An antibody Fv against an Aciduliprofundum exosome subunit

Target, the exosome subunit or one domain of it: MIKYIYFRCFAHATEDIDKVRKAFKFITQKDNFKEREEKGYYGNKIIILETKITKKNEVVEFWRRMKDYGIVDEILPMLDEIVDEQGMLYLRFDKQQAYLEKLALTIHGDSIAMHAKLESYPMKKGKAISNFKKFVEEI

Starting Fv: VH: QVQLKESGPGLVAPSQSLSITCTVSGLTATRYVVNWVRQPPGKGLEWLGMIYWDGDTYYNSTLKSRLSISKDNSKSQIFLKMNSLQTIDDARYYCVRVTAGYPRKAYWGQGTLVTVSA VL: QAVVTQESALTTSPGETVTLTCRSSTGLLAVLYDVNWVQEKPDHLFTGLIGAENKRQPGVPARFSGSLIGDKAALTITGAQTEDEAIYFCALLSKEYTVFGGGTKLTVL

Modelled complex:
């Protein structure tokens, strides 16, 4: 079972915030995400977009969508590398591709960051990974 | 366990080309990026370029005209080619593998020494 | 392209807490880059310590931790050991390039 999915994205001063909002909405499928403004050391404006999926049916819908887009198939062989010892699964989505309505994983840089809390009893990385594999197979 | 091994010529004559092969073993994942990095004697690290799993390449802008990075997925090999070597190109050359997603692990090869004999 | 600055050298003692810093000329570290920390030990042995989101790579001792605040990334060694004597590089990773800092030589006396 997956307890929640968290998303975060930055919009820096040179970006069109509406394009960043579109990209974030495309990845998260959320309309009412949190926005807050921060300033960097040199006074540059940064907007932080955040949202969290906690409802069971929305978690299932997100992962079905990831399955349909082939993202699940892409991450299955690397689960040992992207899940930490606390059962947190981490992904990053390409921000520009998301604006173009494409789901694409990326490795660095300006991206839409995601983490999902995987559950197991007791909490162990190997059990969490096994539970995740069963979950995505059943949906 | 993941291992990377660089294989290169050791000695290269001035103005000739360098070819180095990075062989990756011990991993089944298909989504990774390989960077090429060098360290001249007594100096710091210099990034040369990288290749993504889909074949996209990016290069250090000051070296781009002399560099080519390619791969052979069937052999799990990544290749660095550098043209027009001079003694300033003396260095230990490394391939560095980084996985997609999180947490990103960086696996370093042992490096291969390249000397341009004048 | 960003200029990456690190202390050239630091000295600490066994059991002490020491912090190494990494700074970008652009001041946009948290927004634009993943910051990685790499250890170089004698005979050209490179080991990744800290990766994205300040996560320790597997097998790295718990005394190593990373932080990223504004335009400054830091590597903290809590309870330094003599075996931690090494050169430490930060690397700023983006989609299209990587930039290394000049490295910090840590001496443990």
């Amino acid at each position: 079972m997956i307890k929640y999915i968290y998303f975060r994205c930055f919009a820096h001063a040179t970006e069109d915030i509406d394009k960043v909002r579109k990209a974030f909405k495309f990845i998260t499928q959320k309309d009412n995400f949190k926005e807050r403004e921060e300033k960097g050391y040199y006074g540059n404006k940064i907007i932080i977009l955040e949202t969290k999926i906690t409802k069971k049916n929305e978690v299932v819908e997100f992962w079905r969508r990831m399955k349909d887009y082939g993202i699940v198939d892409e991450i299955l062989p690397m689960l040992d590398e992207i899940v930490d010892e606390q059962g947190m699964l981490y992904l990053r989505f390409d921000k520009q591709q998301a604006y173009l309505e494409k789901l694409a994983l990326t490795i660095h840089g300006d991206s839409i960051a995601m983490h999902a809390k995987l559950e197991s009893y007791p909490m162990k990385k190997g059990k969490a990974i096994s539970n995740f594999k069963k979950f995505v197979e059943e949906i | 366990q993941v291992q990377l091994k660089e294989s290169g010529p050791g000695l290269v004559a001035p103005s000739q080309s360098l070819s180095i092969t990075c062989t990756v073993s011990g991993l089944t994942a298909t989504r990774y990026v390989v960077n090429w990095v060098r360290q001249p004697p007594g100096k710091g690290l210099e990034w040369l370029g990288m290749i993504y799993w889909d074949g996209d390449t990016y290069y250090n802008s000051t070296l781009k005209s002399r560099l080519s990075i390619s791969k052979d997925n069937s052999k799990s090999q990544i290749f660095l080619k550098m043209n027009s070597l001079q003694t300033i190109d003396d260095a230990r050359y490394y391939c560095v593998r980084v996985t997609a997603g999180y947490p990103r692990k960086a696996y370093w090869g042992q490096g291969t020494l390249v000397t341009v004999s004048a | 392209q960003a200029v990456v600055t690190q202390e050239s050298a630091l000295t600490t003692s066994p059991g002490e807490t020491v912090t190494l810093t990494c700074r970008s000329s652009t001041g946009l570290l948290a927004v634009l880059y993943d910051v990685n920390w790499v250890q170089e030990k004698p005979d050209h042995l490179f080991t990744g310590l800290i990766g994205a989101e300040n996560k320790r790579q597997p097998g790295v001792p718990a005394r190593f931790s990373g932080s990223l605040i504004g335009d400054k990334a830091a590597l903290t060694i809590t309870g330094a050991q003599t075996e931690d004597e090494a050169i430490y590089f930060c690397a700023l990773l983006s989609k299209e390039y990587t930039v290394f800092g000049g490295g910090t030589k840590l001496t443990v006396l």

The heavy chain met the target's helical E74, E81 and I82 and loop residue I107. The light chain covered target strand residues R8, F10, I46 and R92, and loop residues including H108. Numbering is sequential along each chain. Nothing was measured: all structures and binding effects were computed. Each mutant was compared with the incumbent, the best design so far.

Heavy-chain Y102F altered a CDR-H3 tyrosine that lay against target Y90 and shared a backbone hydrogen bond with I82. Predicted binding was essentially unchanged, and tyrosine stayed. Phenylalanine lost that bond but kept the packing, suggesting the hydroxyl was dispensable.

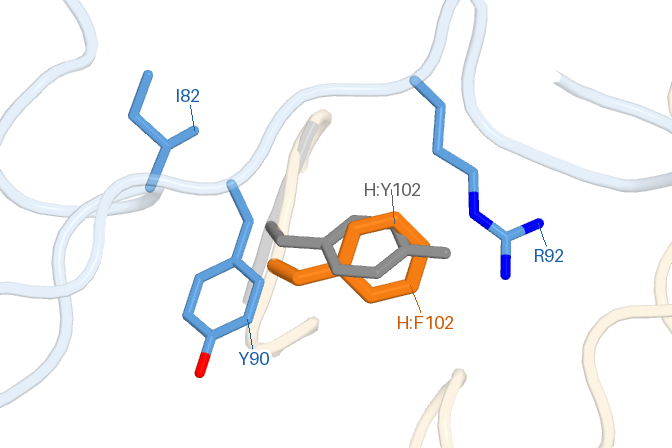
Heavy-chain Y102F (old side chain gray, new orange) beside target I82, Y90 and R92 (blue). Here and below, any dashes link polar atoms that lie close in one sampled model; the discussion ignores those that don't recur across predictions.

Light-chain S94A changed a CDR-L3 serine grazing target H108 and G109. Predicted affinity was about the same, so serine remained. Alanine still brushed H108; this hydroxyl apparently added little.

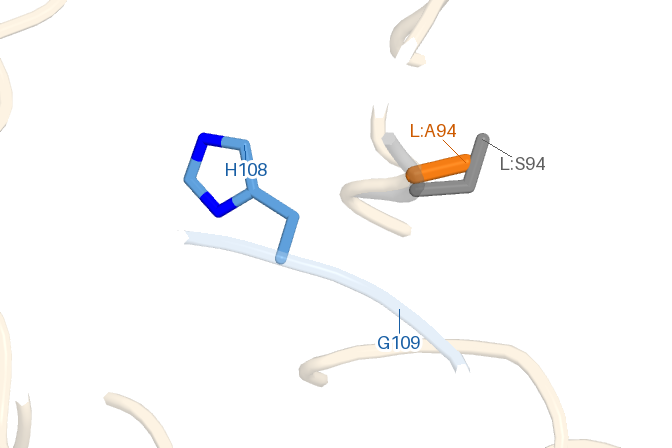
Light-chain S94A with target H108 and G109.

Light-chain K55M replaced a CDR-L2 lysine in faint contact with target D84 and Y90. Predicted binding was reduced. The mutant's placement was uncertain, so losing a positive charge near D84 is only a tentative explanation.

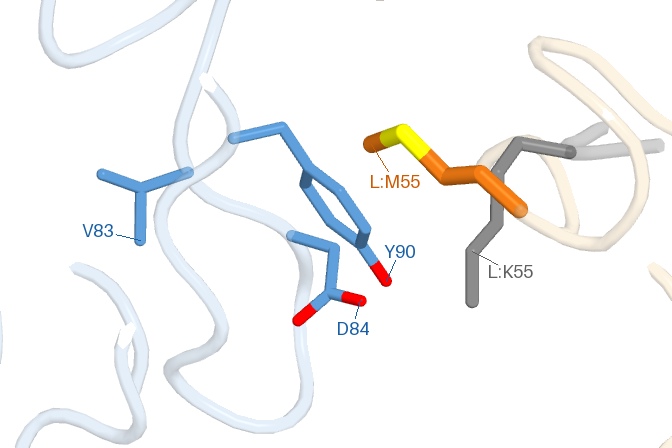
Light-chain K55M with target V83, D84 and Y90.

Heavy-chain K105L involved a CDR-H3 residue without stable target contact. Predicted affinity was much higher, and this mutant became the incumbent. Leucine made no lasting contact either, but light-chain E53 gained packing against target Y90. The effect was presumably indirect, perhaps through loop shape.

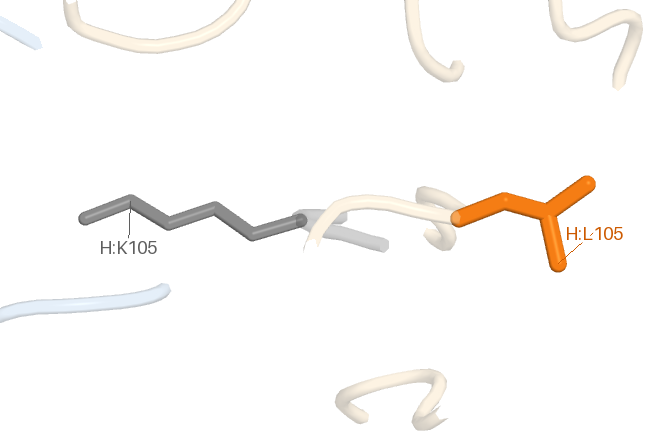
Heavy-chain K105L, with the old binder overlaid on the new pose and no target residue nearby.

Light-chain E53W removed that CDR-L2 glutamate, which also formed salt bridges with target R8 and R92. Predicted binding was greatly reduced. Tryptophan lay against target R8 and A113, but its neutral ring probably could not replace a carboxylate pairing with both arginines.

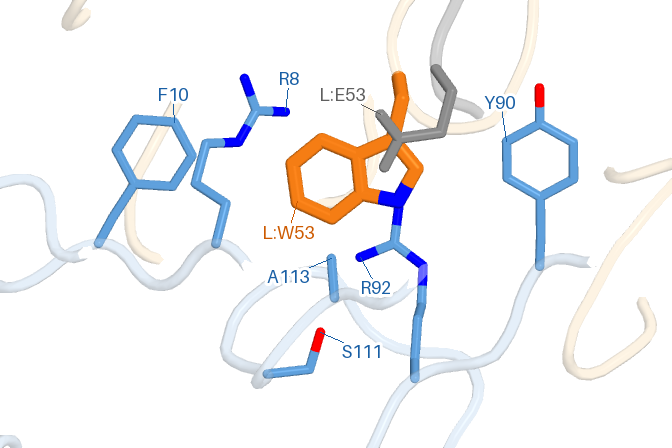
Light-chain E53W with target R8, Y90, R92 and A113.

Heavy-chain A106E changed another CDR-H3 residue lacking consistent contact. Predicted binding improved, and the mutation was carried forward. Glutamate also stayed clear of the target, while heavy-chain A100 gained packing on target I107 and light-chain L28 on target I46. Other contacts lapsed, leaving the cause unclear.

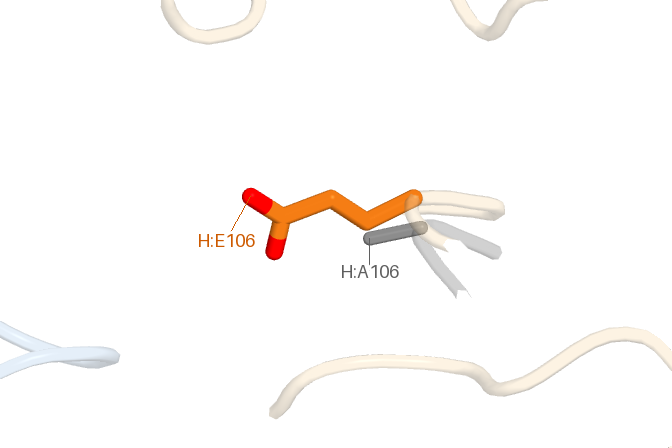
Heavy-chain A106E, with no target residue close enough to draw.

Heavy-chain G101Y and light-chain K55R came together. The CDR-H3 glycine skimmed target I82, Y90 and R92; the lysine by then touched Y90 and paired with D84. Predicted affinity was far lower. Tyrosine pressed against target M78, I82 and I107, arginine lacked the D84 salt bridge, and the pose shifted. Either crowding or the lost bridge could have been responsible.

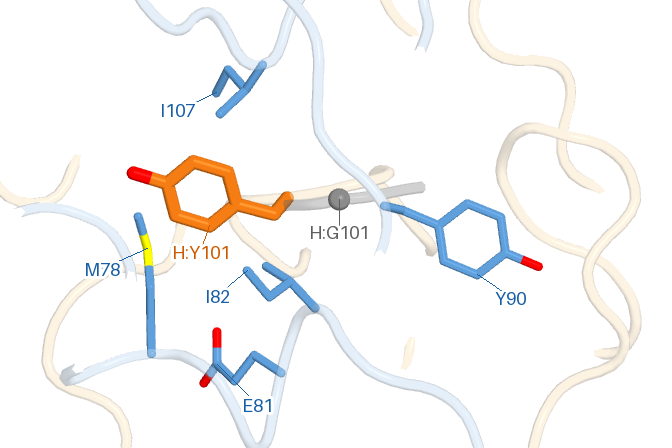
Heavy-chain G101Y with target M78, I82, Y90 and I107.

Heavy-chain Y52R, in CDR-H2, accompanied light-chain L93I, in CDR-L3. The tyrosine grazed target H108 and the leucine rested on it. Predicted affinity was higher, giving a new incumbent. Arginine only brushed target T106, while isoleucine kept the H108 contact and added a backbone hydrogen bond to G109. Its branching may have positioned the backbone better, though neither mutation was tested alone.

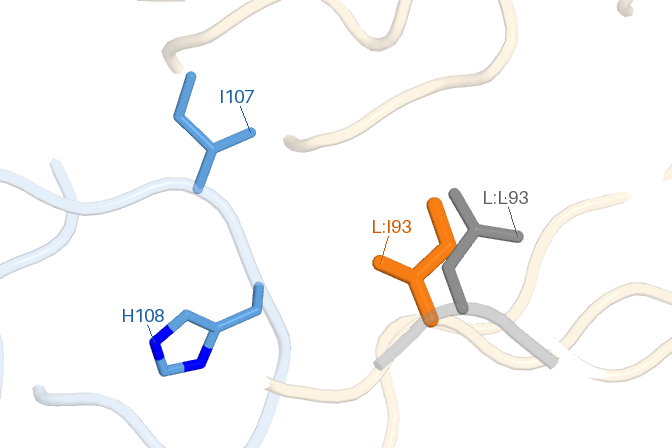
Light-chain L93I with target I107 and H108.

Heavy-chain G101Q returned to the glycine skimming target I82, Y90, L91 and R92. Predicted binding fell sharply. Glutamine packed against I82, but heavy-chain V33 and V98 lost their hold on target I107. Together with the tyrosine mutant, this suggested little room for a large side chain, or a backbone shape requiring glycine.

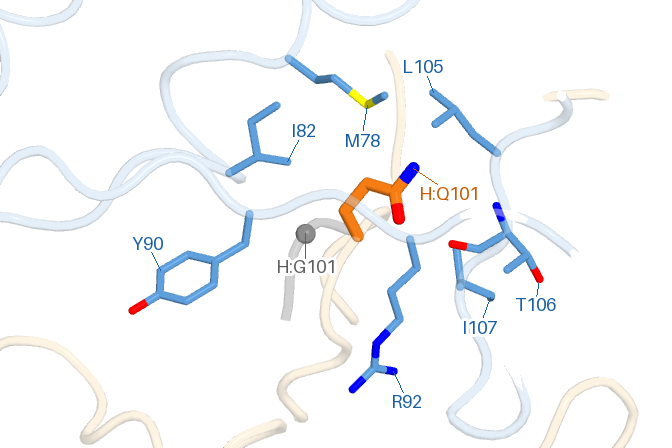
Heavy-chain G101Q with target I82, Y90, R92 and I107.

Light-chain L32G/S94G removed a CDR-L1 leucine resting on target H12 and the serine beside target H108 and G109. Predicted affinity was lower. G32 scarcely reached H12, and although G94 made a backbone hydrogen bond to H108, light-chain D34 lost its bond to G109. Lost packing or looser loops could explain the result.

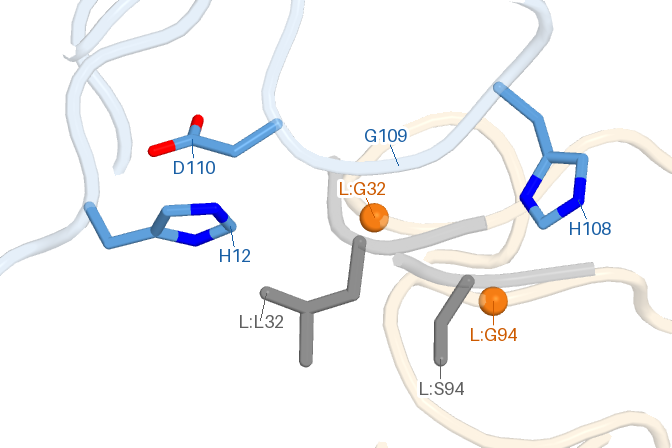
Light-chain L32G/S94G with target H12, H108 and G109.

Heavy-chain V33S replaced a CDR-H1 valine packed against target I107. Predicted binding was reduced. Serine formed a hydrogen bond with target H108, apparently a poor exchange for nonpolar contact with the isoleucine.

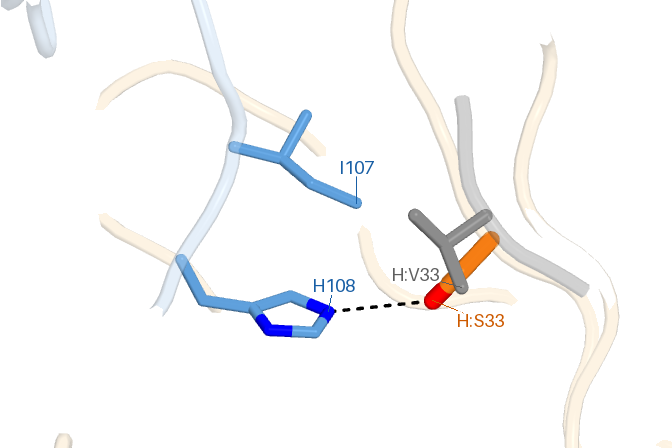
Heavy-chain V33S with target I107 and H108.

Light-chain I93K changed the isoleucine that touched target H108 and bonded to the G109 backbone. Predicted affinity was much lower. Lysine merely grazed G109, the pose moved, and heavy-chain V33 and W53 left target I107. Since leucine and isoleucine had both packed here, the position seemed to suit a branched nonpolar side chain.

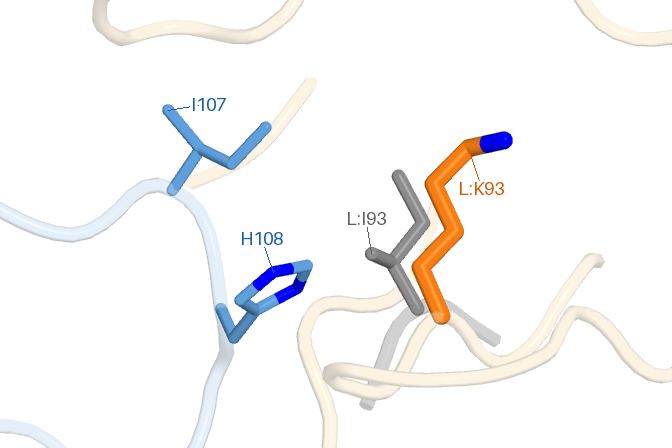
Light-chain I93K with target I107 and H108.

Heavy-chain R97G/P103R altered two CDR-H3 residues: an arginine paired with target E81 and a proline lying against target R92 and I107. Predicted binding was severely reduced, and no reliable pose emerged. Losing the salt bridge, relaxing the loop or placing positive charge near R92 might each have contributed.

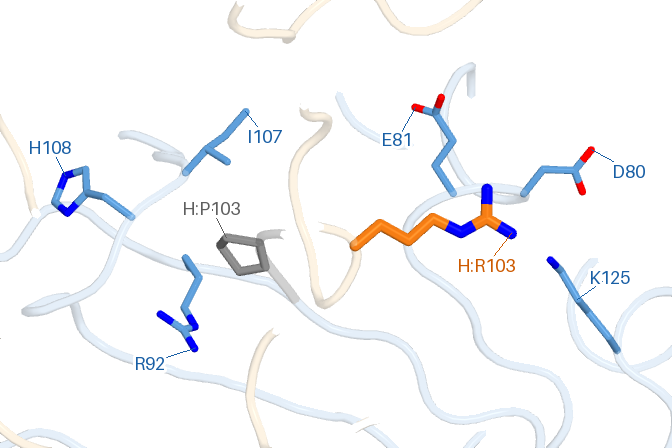
Heavy-chain P103R, overlaid on the incumbent's pose, with target E81, R92 and I107.

Heavy-chain R52Y reverted the arginine brushing target T106, while light-chain L28A shortened a CDR-L1 leucine packed against target N44 and I46. Predicted affinity dropped steeply. Tyrosine again grazed target H108, alanine hardly reached I46, and light-chain I93 lost its bond to target G109. Lost nonpolar packing was a plausible cause, inseparable from the reversion.

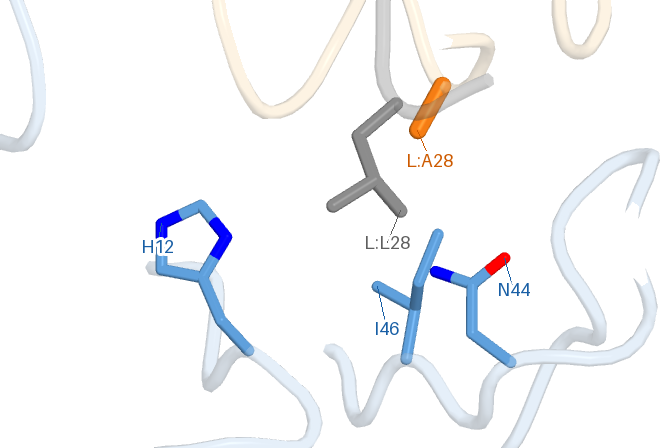
Light-chain L28A with target H12, N44 and I46.

Light-chain G27F/K95L replaced a CDR-L1 glycine skirting target G40, Y41, Y42 and N44, and a CDR-L3 lysine that touched target H108 and paired with D94. Predicted binding was greatly reduced. Phenylalanine settled against G40 and Y41, while leucine only brushed H108 and G109. The missing salt bridge or the added bulk may have been to blame.

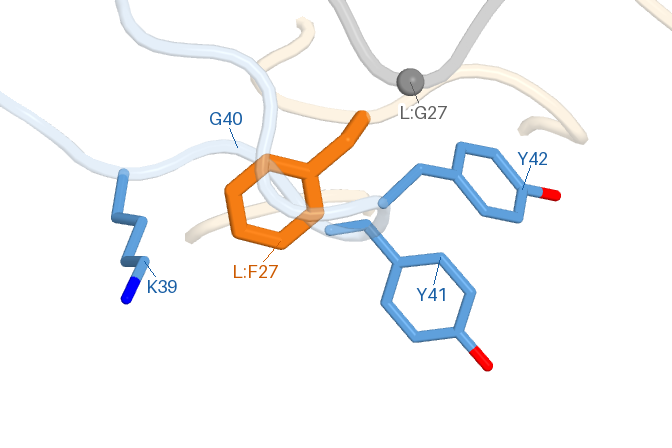
Light-chain G27F with target G40, Y41 and Y42.

The best design carried heavy-chain Y52R/K105L/A106E and light-chain L93I. Its interface was modelled with confidence, and its predicted affinity was much higher than the starting Fv's.

Final Fv: VH: QVQLKESGPGLVAPSQSLSITCTVSGLTATRYVVNWVRQPPGKGLEWLGMIRWDGDTYYNSTLKSRLSISKDNSKSQIFLKMNSLQTIDDARYYCVRVTAGYPRLEYWGQGTLVTVSA VL: QAVVTQESALTTSPGETVTLTCRSSTGLLAVLYDVNWVQEKPDHLFTGLIGAENKRQPGVPARFSGSLIGDKAALTITGAQTEDEAIYFCALISKEYTVFGGGTKLTVL

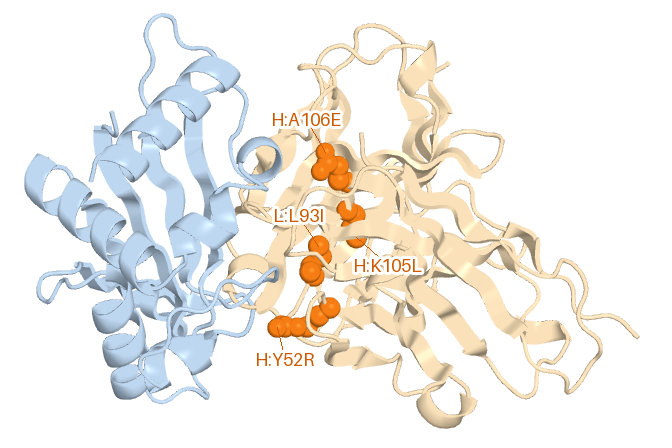
The final complex, with the target pale blue, the binder pale orange and the mutated side chains as orange spheres.

The predictions favored complementary charges, most clearly light-chain E53 against target R8 and R92. With less direct evidence, they favored heavy-chain R97 against target E81, and light-chain K55 and K95 against target D84 and D94. They favored nonpolar side chains at heavy-chain 33 for target I107 and light-chain 93 for target H108, and probably leucines at light-chain 28 and 32 for target I46 and H12. Either tyrosine or phenylalanine at heavy-chain 102 suited target Y90. Away from direct contact, heavy-chain L105 and E106 were preferred. The changes to avoid were adding bulk at heavy-chain G101, giving up salt bridges, and making the nonpolar contacts polar or charged.